# Antibody mutations against a bacterial lipoyl-binding domain

An arginine on a surface loop marks this site on a bacterial lipoyl-binding domain-containing protein. The site also includes a lysine, several acidic side chains and stretches of glycine, alanine and proline.

Target sequence: MSEEIKAHITGVVFQIPTKKGDKVGAGDPVIVLESMKMEIPVEAPRAGVVREIRVQEGQTVQEGDTVAVLD

Starting antibody Fv: VH: EVQLVQSGAEVKKPGESLKISCKGSGYSINDRLVGWVRQMPGKGLEWMGYILPSLSYARYSEKFKVQVTISADKSISTAYLQWSSLKASDTAMYYCARNLNALWPGVDKHVWGQGTLVTVSS VL: DIVMTQTPLSLSVTPGQPASISCRSSQSLFSSVGVYALHWYLQKPGQSPQLLIYEASNRFSGVPDRFSGSGSGTDFTLKISRVEAEDVGVYYCMQADQMPLTFGQGTKVEIK

In silico complex, binder last:
């Protein structure tokens, strides 16, 4: 089943180490945010395939925003 | 051959601190999760938590999150497991392992360290 | 947390005879990538665990074909068609579907 991956903090998208179609394991970083000079991964909560990345590098996101969808 | 090399066995007293290490032999461990697994004498395997060394980002199972600190030094491709104050109940074998979370094809990079025996006794 | 329950916890097997180990998960391990995120490990005496079977049914490189895995949903089985002396040790199942990763209690296999 698909699952929305949400930002757990407000920050700026620093890096996107995954792309549509990538297979990820539980705990793998899907995007990396920068907040207060720290790089913080938004992790896959379970194993899955990246269906969609909804953000771009440099984009500001708020806590709770969906940044990716896993299948 | 790809290996994880752990620091040697430790004999400690209650209340002492300890930091044990897990180093990638001839390669970088920084880009994948490195997990720690406890095995108490005569008991099974327990997942403790993990770190992504490239980001110094660690997560813990609930059982262990106040008992240990997981850290890394990415410049030397090394992960660490640390206690500020050891208890006799911390006596166990401790393994590091890389890519335990991975599915195929990442399972090919699945590696366990040789283990570090920690003995805590008066 | 997903609880992994192994049965039996101990086996004593005559050399050359089959062995079968059951692993049950508290919820389905079917990954959205179309596989069961269930792995089997063997820990031989004095050694680190080694991977035997990944994703329920696939033998890892170098594992003898007398080892096989099967199952679906919540029920998984490891079979050894003919147990040899080198197969002694403790067998663990582990789920890799979601954090935290969790192991079964282990099944000790000994030779009679």
């Amino acid at each position: 089943m698909s699952e929305e991956i949400k930002a757990h903090i407000t920050g700026v998208v620093f890096q996107i180490p995954t792309k549509k179609g990538d297979k990820v394991g539980a705990g793998d970083p899907v995007i990396v945010l920068e907040s207060m000079k720290m790089e913080i991964p938004v992790e896959a909560p379970r194993a899955g395939v990246v269906r969609e990345i909804r953000v771009q590098e440099g984009q500001t996101v708020q806590e709770g925003d969906t940044v990716a969808v896993l299948d | 051959e790809v290996q994880l090399v752990q620091s040697g066995a430790e004999v400690k007293k209650p209340g002492e601190s300890l930091k044990i290490s897990c180093k990638g032999s001839g390669y970088s461990i920084n880009d994948r999760l490195v997990g720690w697994v406890r095995q108490m004498p005569g008991k099974g395997l327990e997942w403790m938590g993990y770190i992504l060394p490239s980001l110094s980002y660690a997560r813990y199972s609930e059982k262990f999150k106040v008992q240990v600190t997981i850290s890394a030094d990415k410049s030397i491709s090394t992960a660490y497991l640390q206690w500020s104050s050891l208890k006799a109940s911390d006596t166990a074998m401790y393994y590091c392992a890389r890519n335990l979370n991975a599915l195929w094809p990442g399972v090919d990079k699945h590696v366990w360290g040789q283990g570090t025996l920690v003995t805590v006794s008066s | 947390d997903i609880v992994m329950t192994q049965t039996p916890l101990s086996l004593s097997v005559t050399p050359g005879q089959p062995a079968s180990i059951s692993c049950r998960s508290s919820q389905s391990l079917f990954s959205s990538v179309g596989v069961y995120a269930l792995h089997w490990y063997l820990q031989k005496p004095g050694q680190s665990p080694q991977l035997l079977i990944y994703e329920a049914s696939n033998r890892f490189s170098g594992v003898p074909d007398r080892f096989s895995g099967s199952g679906s949903g919540t029920d998984f089985t490891l079979k050894i068609s003919r147990v040899e002396a080198e197969d002694v040790g403790v067998y663990y199942c582990m789920q890799a579907d979601q954090m935290p990763l969790t192991f079964g209690q282990g099944t000790k296999v000994e030779i009679k």

That arginine is R46. Target residues have no prefix, while H: and L: mark the antibody's heavy and light chains, each numbered sequentially. All structures and binding outcomes here are computed, not measured. Each step mutates the reference, the best design so far.

Step 1. H:W104 hydrogen-bonds to K23 through its backbone, and L:M99 rests on A26 and G27. For binding, is H:W104N with L:M99F an improvement or a regression? Prediction: a regression. H:N104 has no lasting contact, while L:F99 covers the same residues as methionine did. The lost bond or the stiffer ring could be responsible.

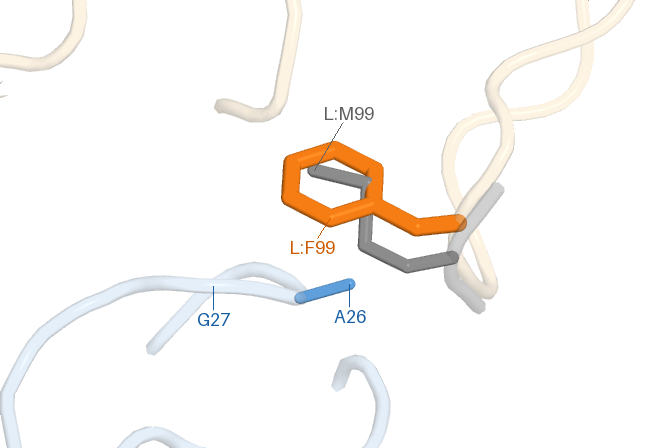
L:M99F beside A26 and G27, with the old side chain gray, the new one orange and target residues blue. Here and below, any dashes link polar atoms that lie close in one sampled model; the text counts only contacts that most of the models share.

Step 2. H:L55 lies against V32 and P41, and H:Y57 against P41 and E43. Could H:L55R with H:Y57G cost the antibody some grip? Prediction: yes, the grip loosens. Arginine keeps leucine's contacts and adds a hydrogen bond to Q15, but glycine has no side chain to replace the ring. Losing that packing may outweigh the new bond.

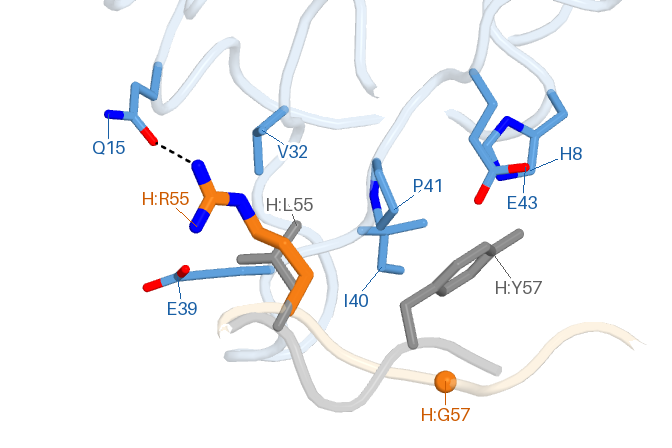
H:L55R and H:Y57G with Q15, V32, P41 and E43.

Step 3. H:Y50 hydrogen-bonds to E43, and H:L55 touches V32 and P41. How does H:Y50A with H:L55I bind compared with the reference? Prediction: more weakly. Alanine loses the bond, while isoleucine keeps both neighbours and adds E39. Elsewhere, H:R59 settles against E43 and H:L103 leaves K23. A gap left by alanine or isoleucine's different branching might explain the decline.

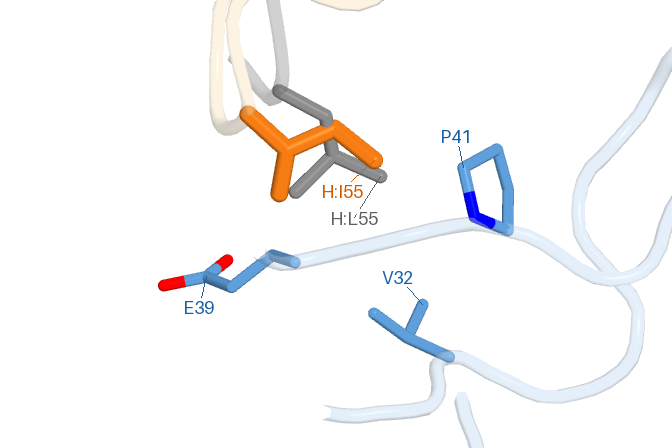
H:L55I beside V32, E39 and P41.

Step 4. H:L33 covers G27, and H:N101 hydrogen-bonds to D28 and the A26 backbone. If we introduce H:L33N and H:N101Y, does binding go down? Prediction: yes, it drops sharply. The variant cannot be placed reliably on the target, so its contacts are unknown. Plausibly, tyrosine crowds a snug polar site, or asparagine covers G27 poorly.

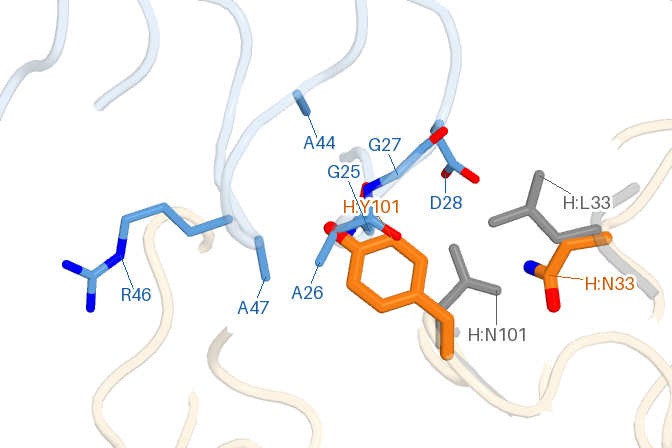
H:N101Y and H:L33N laid onto the earlier design's pose, near A26, G27 and D28.

Step 5. The H:Y57 ring spans P41 and E43. Is H:Y57I an improvement or a regression? Prediction: a regression. Isoleucine retains only P41, and packing also lapses between H:L55 and V32 and between L:S32 and D71. This lone mutation suggests that hydrophobicity is not enough to replace tyrosine's reach and flat face.

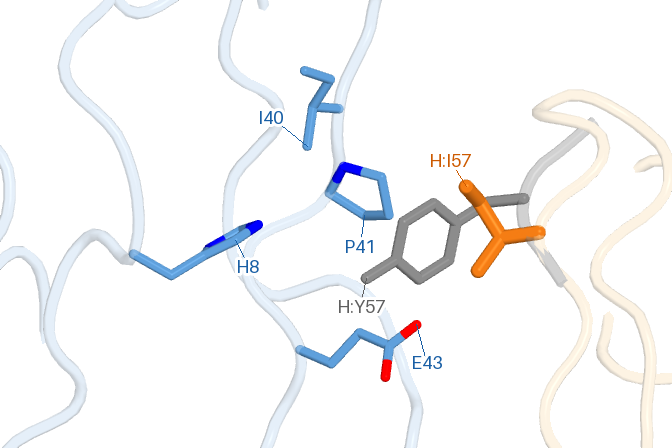
H:Y57I near I40, P41 and E43.

Step 6. H:R59 forms a salt bridge with E43, and the H:W104 backbone bonds to K23. Could H:R59N with H:W104D weaken the hold? Prediction: no, it tightens, and this variant becomes the reference. H:N59 hydrogen-bonds to E43, which H:Y50 now also presses against, while H:D104 finds no consistent partner. Aspartate may suit the positive charge of K23, but the contacts do not clearly explain the gain.

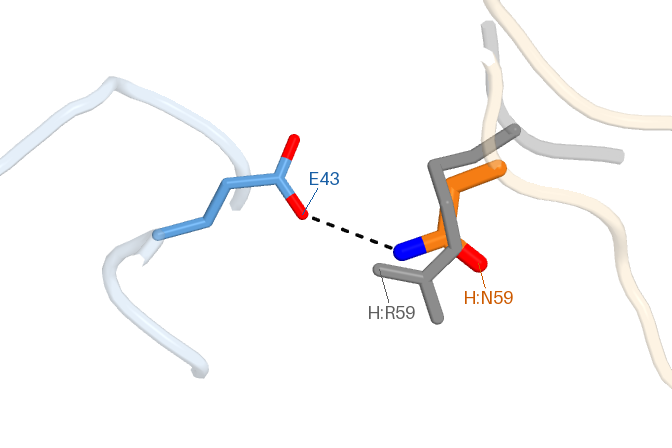
H:R59N beside E43.

Step 7. H:Y50 touches and hydrogen-bonds to E43, while H:Y57 now lies across I40, P41 and E43. How does H:Y50R with H:Y57W bind relative to the reference? Prediction: far more weakly. Arginine bonds to the G27 backbone instead, tryptophan misses I40, and H:N59 loses its bond to E43. A new salt bridge between L:E55 and K23 apparently cannot offset the disturbance around E43.

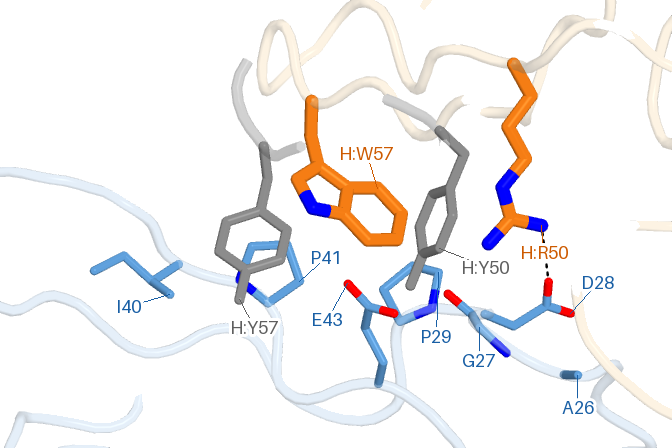
H:Y57W and H:Y50R with G27, I40, P41 and E43.

Step 8. H:L103 nestles among K23, V24, G25 and A47, while L:M99 covers A26 and G27 and shares a backbone hydrogen bond with P45. If we make H:L103Y and L:M99G, does binding fall? Prediction: yes, it falls. Tyrosine loses G25, and glycine only grazes A26 and P45. Removing methionine probably sacrifices packing and loosens the loop, though the bulkier tyrosine may contribute.

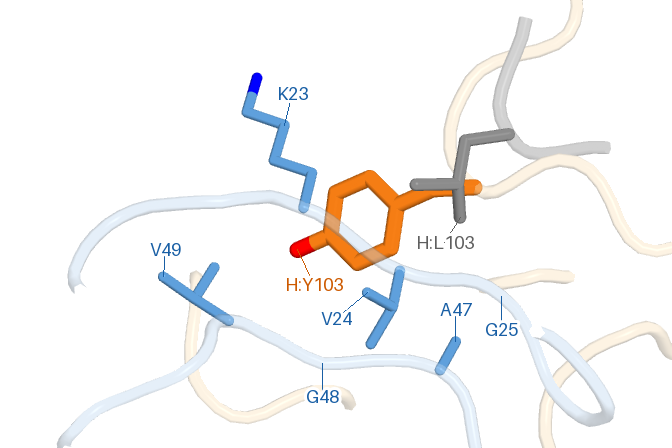
H:L103Y among K23, V24, G25 and A47.

Step 9. H:Y50 still engages E43, and H:Y57 spans I40, P41 and E43. Is H:Y50R with H:Y57E a gain or a loss for binding? Prediction: neither; it performs on par, and the reference stays. Salt bridges form from H:R50 to E43 and from H:D104 to K23. H:E57 keeps P41 but brings negative charge near E43, which loses its bond to H:N59. These effects may cancel. Compared with step 7, the same arginine finds a different partner when its neighbour changes.

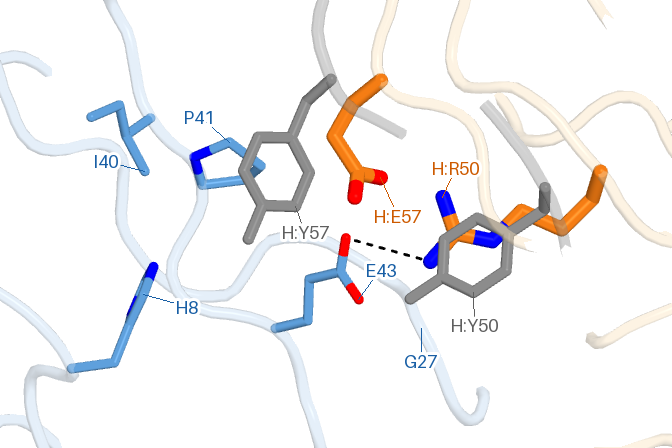
H:Y57E and H:Y50R near I40, P41 and E43.

Step 10. L:S32 touches D71 and hydrogen-bonds to the V49 and D71 backbones, while L:D97 pairs backbone to backbone with A47. Could L:S32F with L:D97Y cost some grip? Prediction: no, the grip tightens, and both mutations carry forward. Phenylalanine lies on K23, G48 and V49. Tyrosine keeps the A47 bond, leans on R46 and hydrogen-bonds to it. Rings can cover the long carbon stems of lysine and arginine, which may outweigh some packing lost at H:Y50 and H:L103. Neither mutation can take sole credit.

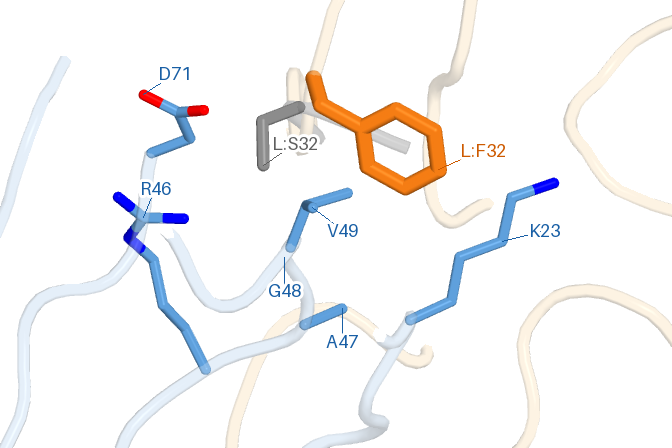
L:S32F with K23, G48, V49 and D71.

Step 11. H:L103 now touches A47, and L:Y97 holds R46 and the A47 backbone. How does binding compare after H:L103M and L:Y97E? Prediction: it is weaker. Methionine adds G48, but glutamate keeps only the backbone bond, forming no salt bridge with R46. L:S31 leaves A47, and L:F32 trades K23 and G48 for D71. Opposite charge alone seems a poor substitute for the ring, although methionine may share the blame.

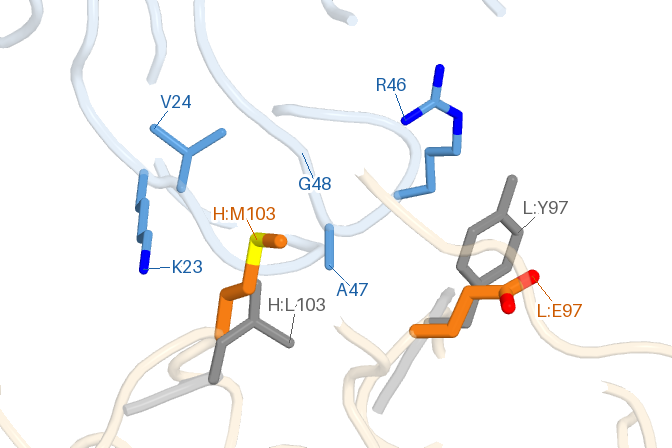
L:Y97E and H:L103M near R46, A47 and G48.

Step 12. H:L33 sits on G27, and L:Y97 both touches and hydrogen-bonds to R46. If we introduce H:L33P and L:Y97F, does binding go down? Prediction: yes, steeply. Proline loses contact with the target. Phenylalanine preserves the R46 packing and A47 bond but lacks the hydroxyl to bond with R46. Either loss, or proline's backbone constraint, could outweigh a new salt bridge between H:R32 and D28.

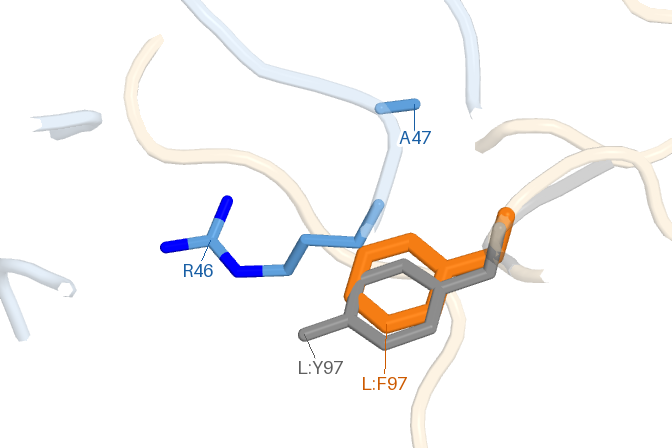
L:Y97F beside R46 and A47.

Step 13. H:N101 bonds to A26 and D28, and L:F32 covers K23, G48 and V49. Is H:N101R with L:F32S an improvement or a regression? Prediction: a large regression. The modelled complex is too uncertain to read contacts from. Earlier references accommodate L:S32, so suspicion falls on fitting a long arginine into asparagine's place, though this pair cannot establish that.

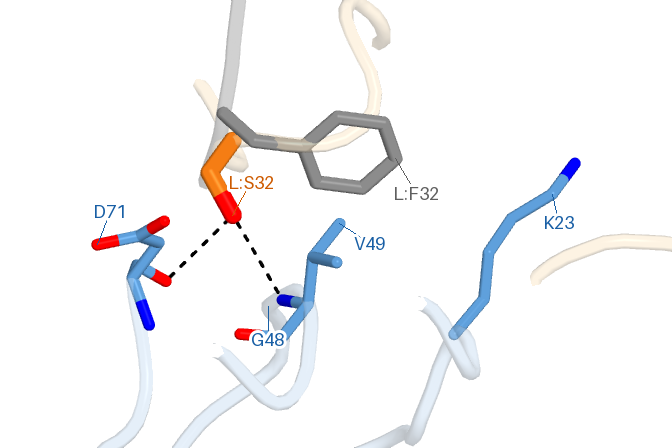
L:F32S with K23, G48, V49 and D71.

Step 14. L:Y97 lies along R46 and hydrogen-bonds to it. Could L:Y97R loosen the grip? Prediction: yes, greatly. The new arginine still touches R46 and keeps the A47 backbone bond, but it replaces the side-chain hydrogen bond with neighbouring positive charges. Repulsion is a likely cause, and with no accompanying mutation the effect belongs to this position.

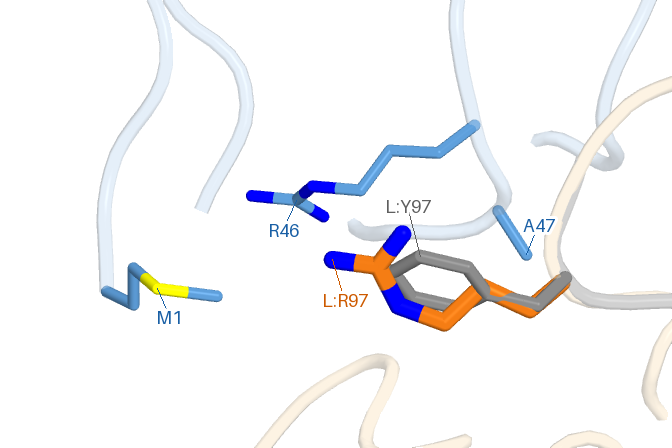
L:Y97R near M1, R46 and A47.

Step 15. H:L55 rests on V32 and P41, while L:Q98 only brushes A26, P45 and R46. How does H:L55R with L:Q98F bind compared with the reference? Prediction: far more weakly. Arginine keeps V32, bonds to Q15 and forms a salt bridge with E39, but leaves P41. Phenylalanine meets P45 and R46, and H:D104 pairs with K23. These contacts do not explain the drop; one possible hidden cost is stripping water from charged groups.

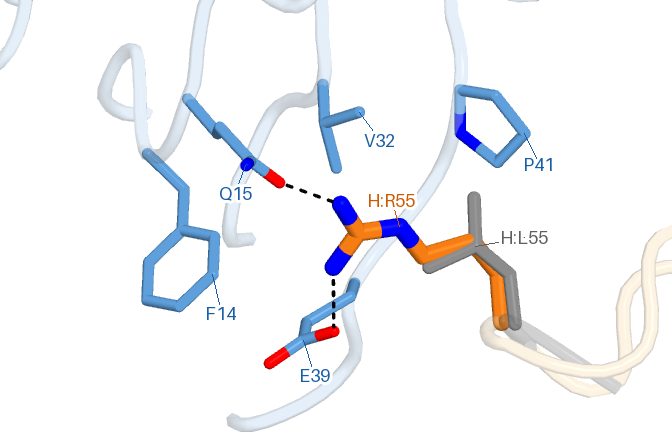
H:L55R with Q15, V32, E39 and P41.

Step 16. H:N101 links the A26 backbone and D28, and L:S31 touches A47. If we make H:N101R and L:S31A, does binding fall? Prediction: yes, by a wide margin. Arginine forms a salt bridge with D28 but loses the A26 bond, and alanine merely skims A47 and G48. Extra packing by H:Y50, H:Y57 and L:Q98 does not compensate. Together with steps 4 and 13, this suggests that asparagine's compact fit matters more than added size or charge.

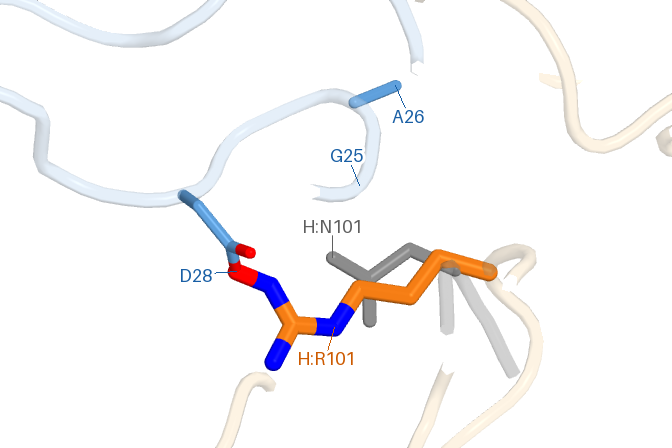
H:N101R beside G25, A26 and D28.

Step 17. L:S31 sits against A47. Is L:S31T a gain or a loss for binding? Prediction: neither; it is about level, so the reference keeps serine. Threonine makes the same contact, and its extra methyl group appears to be tolerated without adding anything useful.

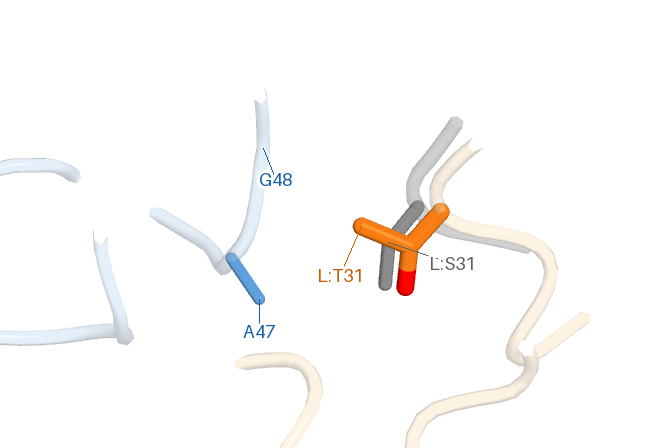
L:S31T beside A47 and G48.

Step 18. H:Y50 hydrogen-bonds to E43. Could H:Y50N cost the antibody some of its hold? Prediction: no, the hold tightens, and the mutation is kept. Asparagine itself makes no persistent contact. H:L103 gains K23 and G48 and H:D104 settles against K23, while L:F32 leaves G48 and L:M99 leaves A26. The benefit may be indirect, through better seating of the third heavy-chain loop. Small size alone may not suffice, since the alanine variant in step 3 fares worse, albeit with another mutation and a different reference.

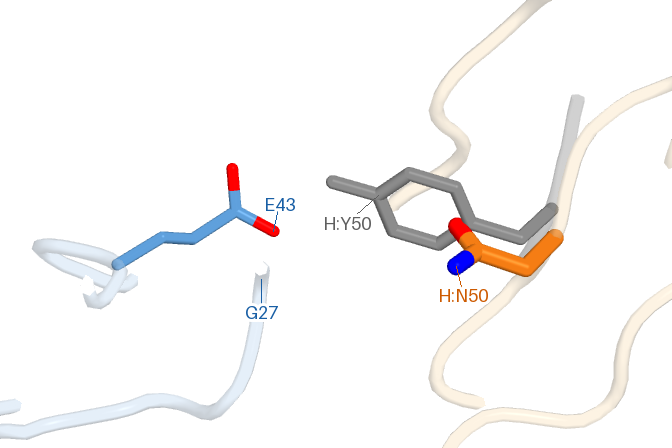
H:Y50N with G27 and E43.

The best design overall is the step 18 variant, which carries H:Y50N, H:R59N, H:W104D, L:S32F and L:D97Y. It is predicted to bind far better than the start, and its interface is modelled with confidence.

Final sequence: VH: EVQLVQSGAEVKKPGESLKISCKGSGYSINDRLVGWVRQMPGKGLEWMGNILPSLSYANYSEKFKVQVTISADKSISTAYLQWSSLKASDTAMYYCARNLNALDPGVDKHVWGQGTLVTVSS VL: DIVMTQTPLSLSVTPGQPASISCRSSQSLFSFVGVYALHWYLQKPGQSPQLLIYEASNRFSGVPDRFSGSGSGTDFTLKISRVEAEDVGVYYCMQAYQMPLTFGQGTKVEIK

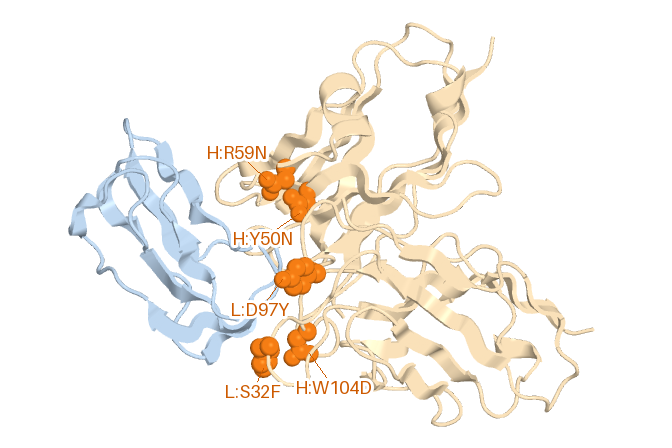
The whole final complex, with the target pale blue, the antibody pale orange and side chains that differ from the start as orange spheres.

What does this target want from a binder? At R46, the predictions favor L:Y97, which combines a ring for packing, a hydroxyl for hydrogen bonding and a backbone link to A47. Nearby, they favor aromatic L:F32 over V49 and D71, though its benefit is never isolated, and accept serine or threonine at L:31. Around K23, the preferred design supplies nonpolar packing from H:L103 and salt bridges from H:D104 and L:E55.

Along the loop from A26 to P29, the predictions favor compact, polar H:N101, with nonpolar cover from H:L33, H:L52 and L:M99. The evidence here comes from paired mutations, and H:L52 is never varied. On the strands, they favor leucine at H:55 against V32 and P41, tyrosine at H:57 across P41 and E43, and a neutral hydrogen bond from H:N59 to E43. In that setting, asparagine is preferred at H:50 even without a direct contact.

The clearest things to avoid are positive charge at L:97 and isoleucine in place of the H:57 ring. Variants with bulky residues at H:101, arginine at H:55, or asparagine or proline at H:33 are also predicted to bind worse, always alongside another mutation. Across the site, the predictions favor side chains that fit, and a new salt bridge is no guarantee of improvement.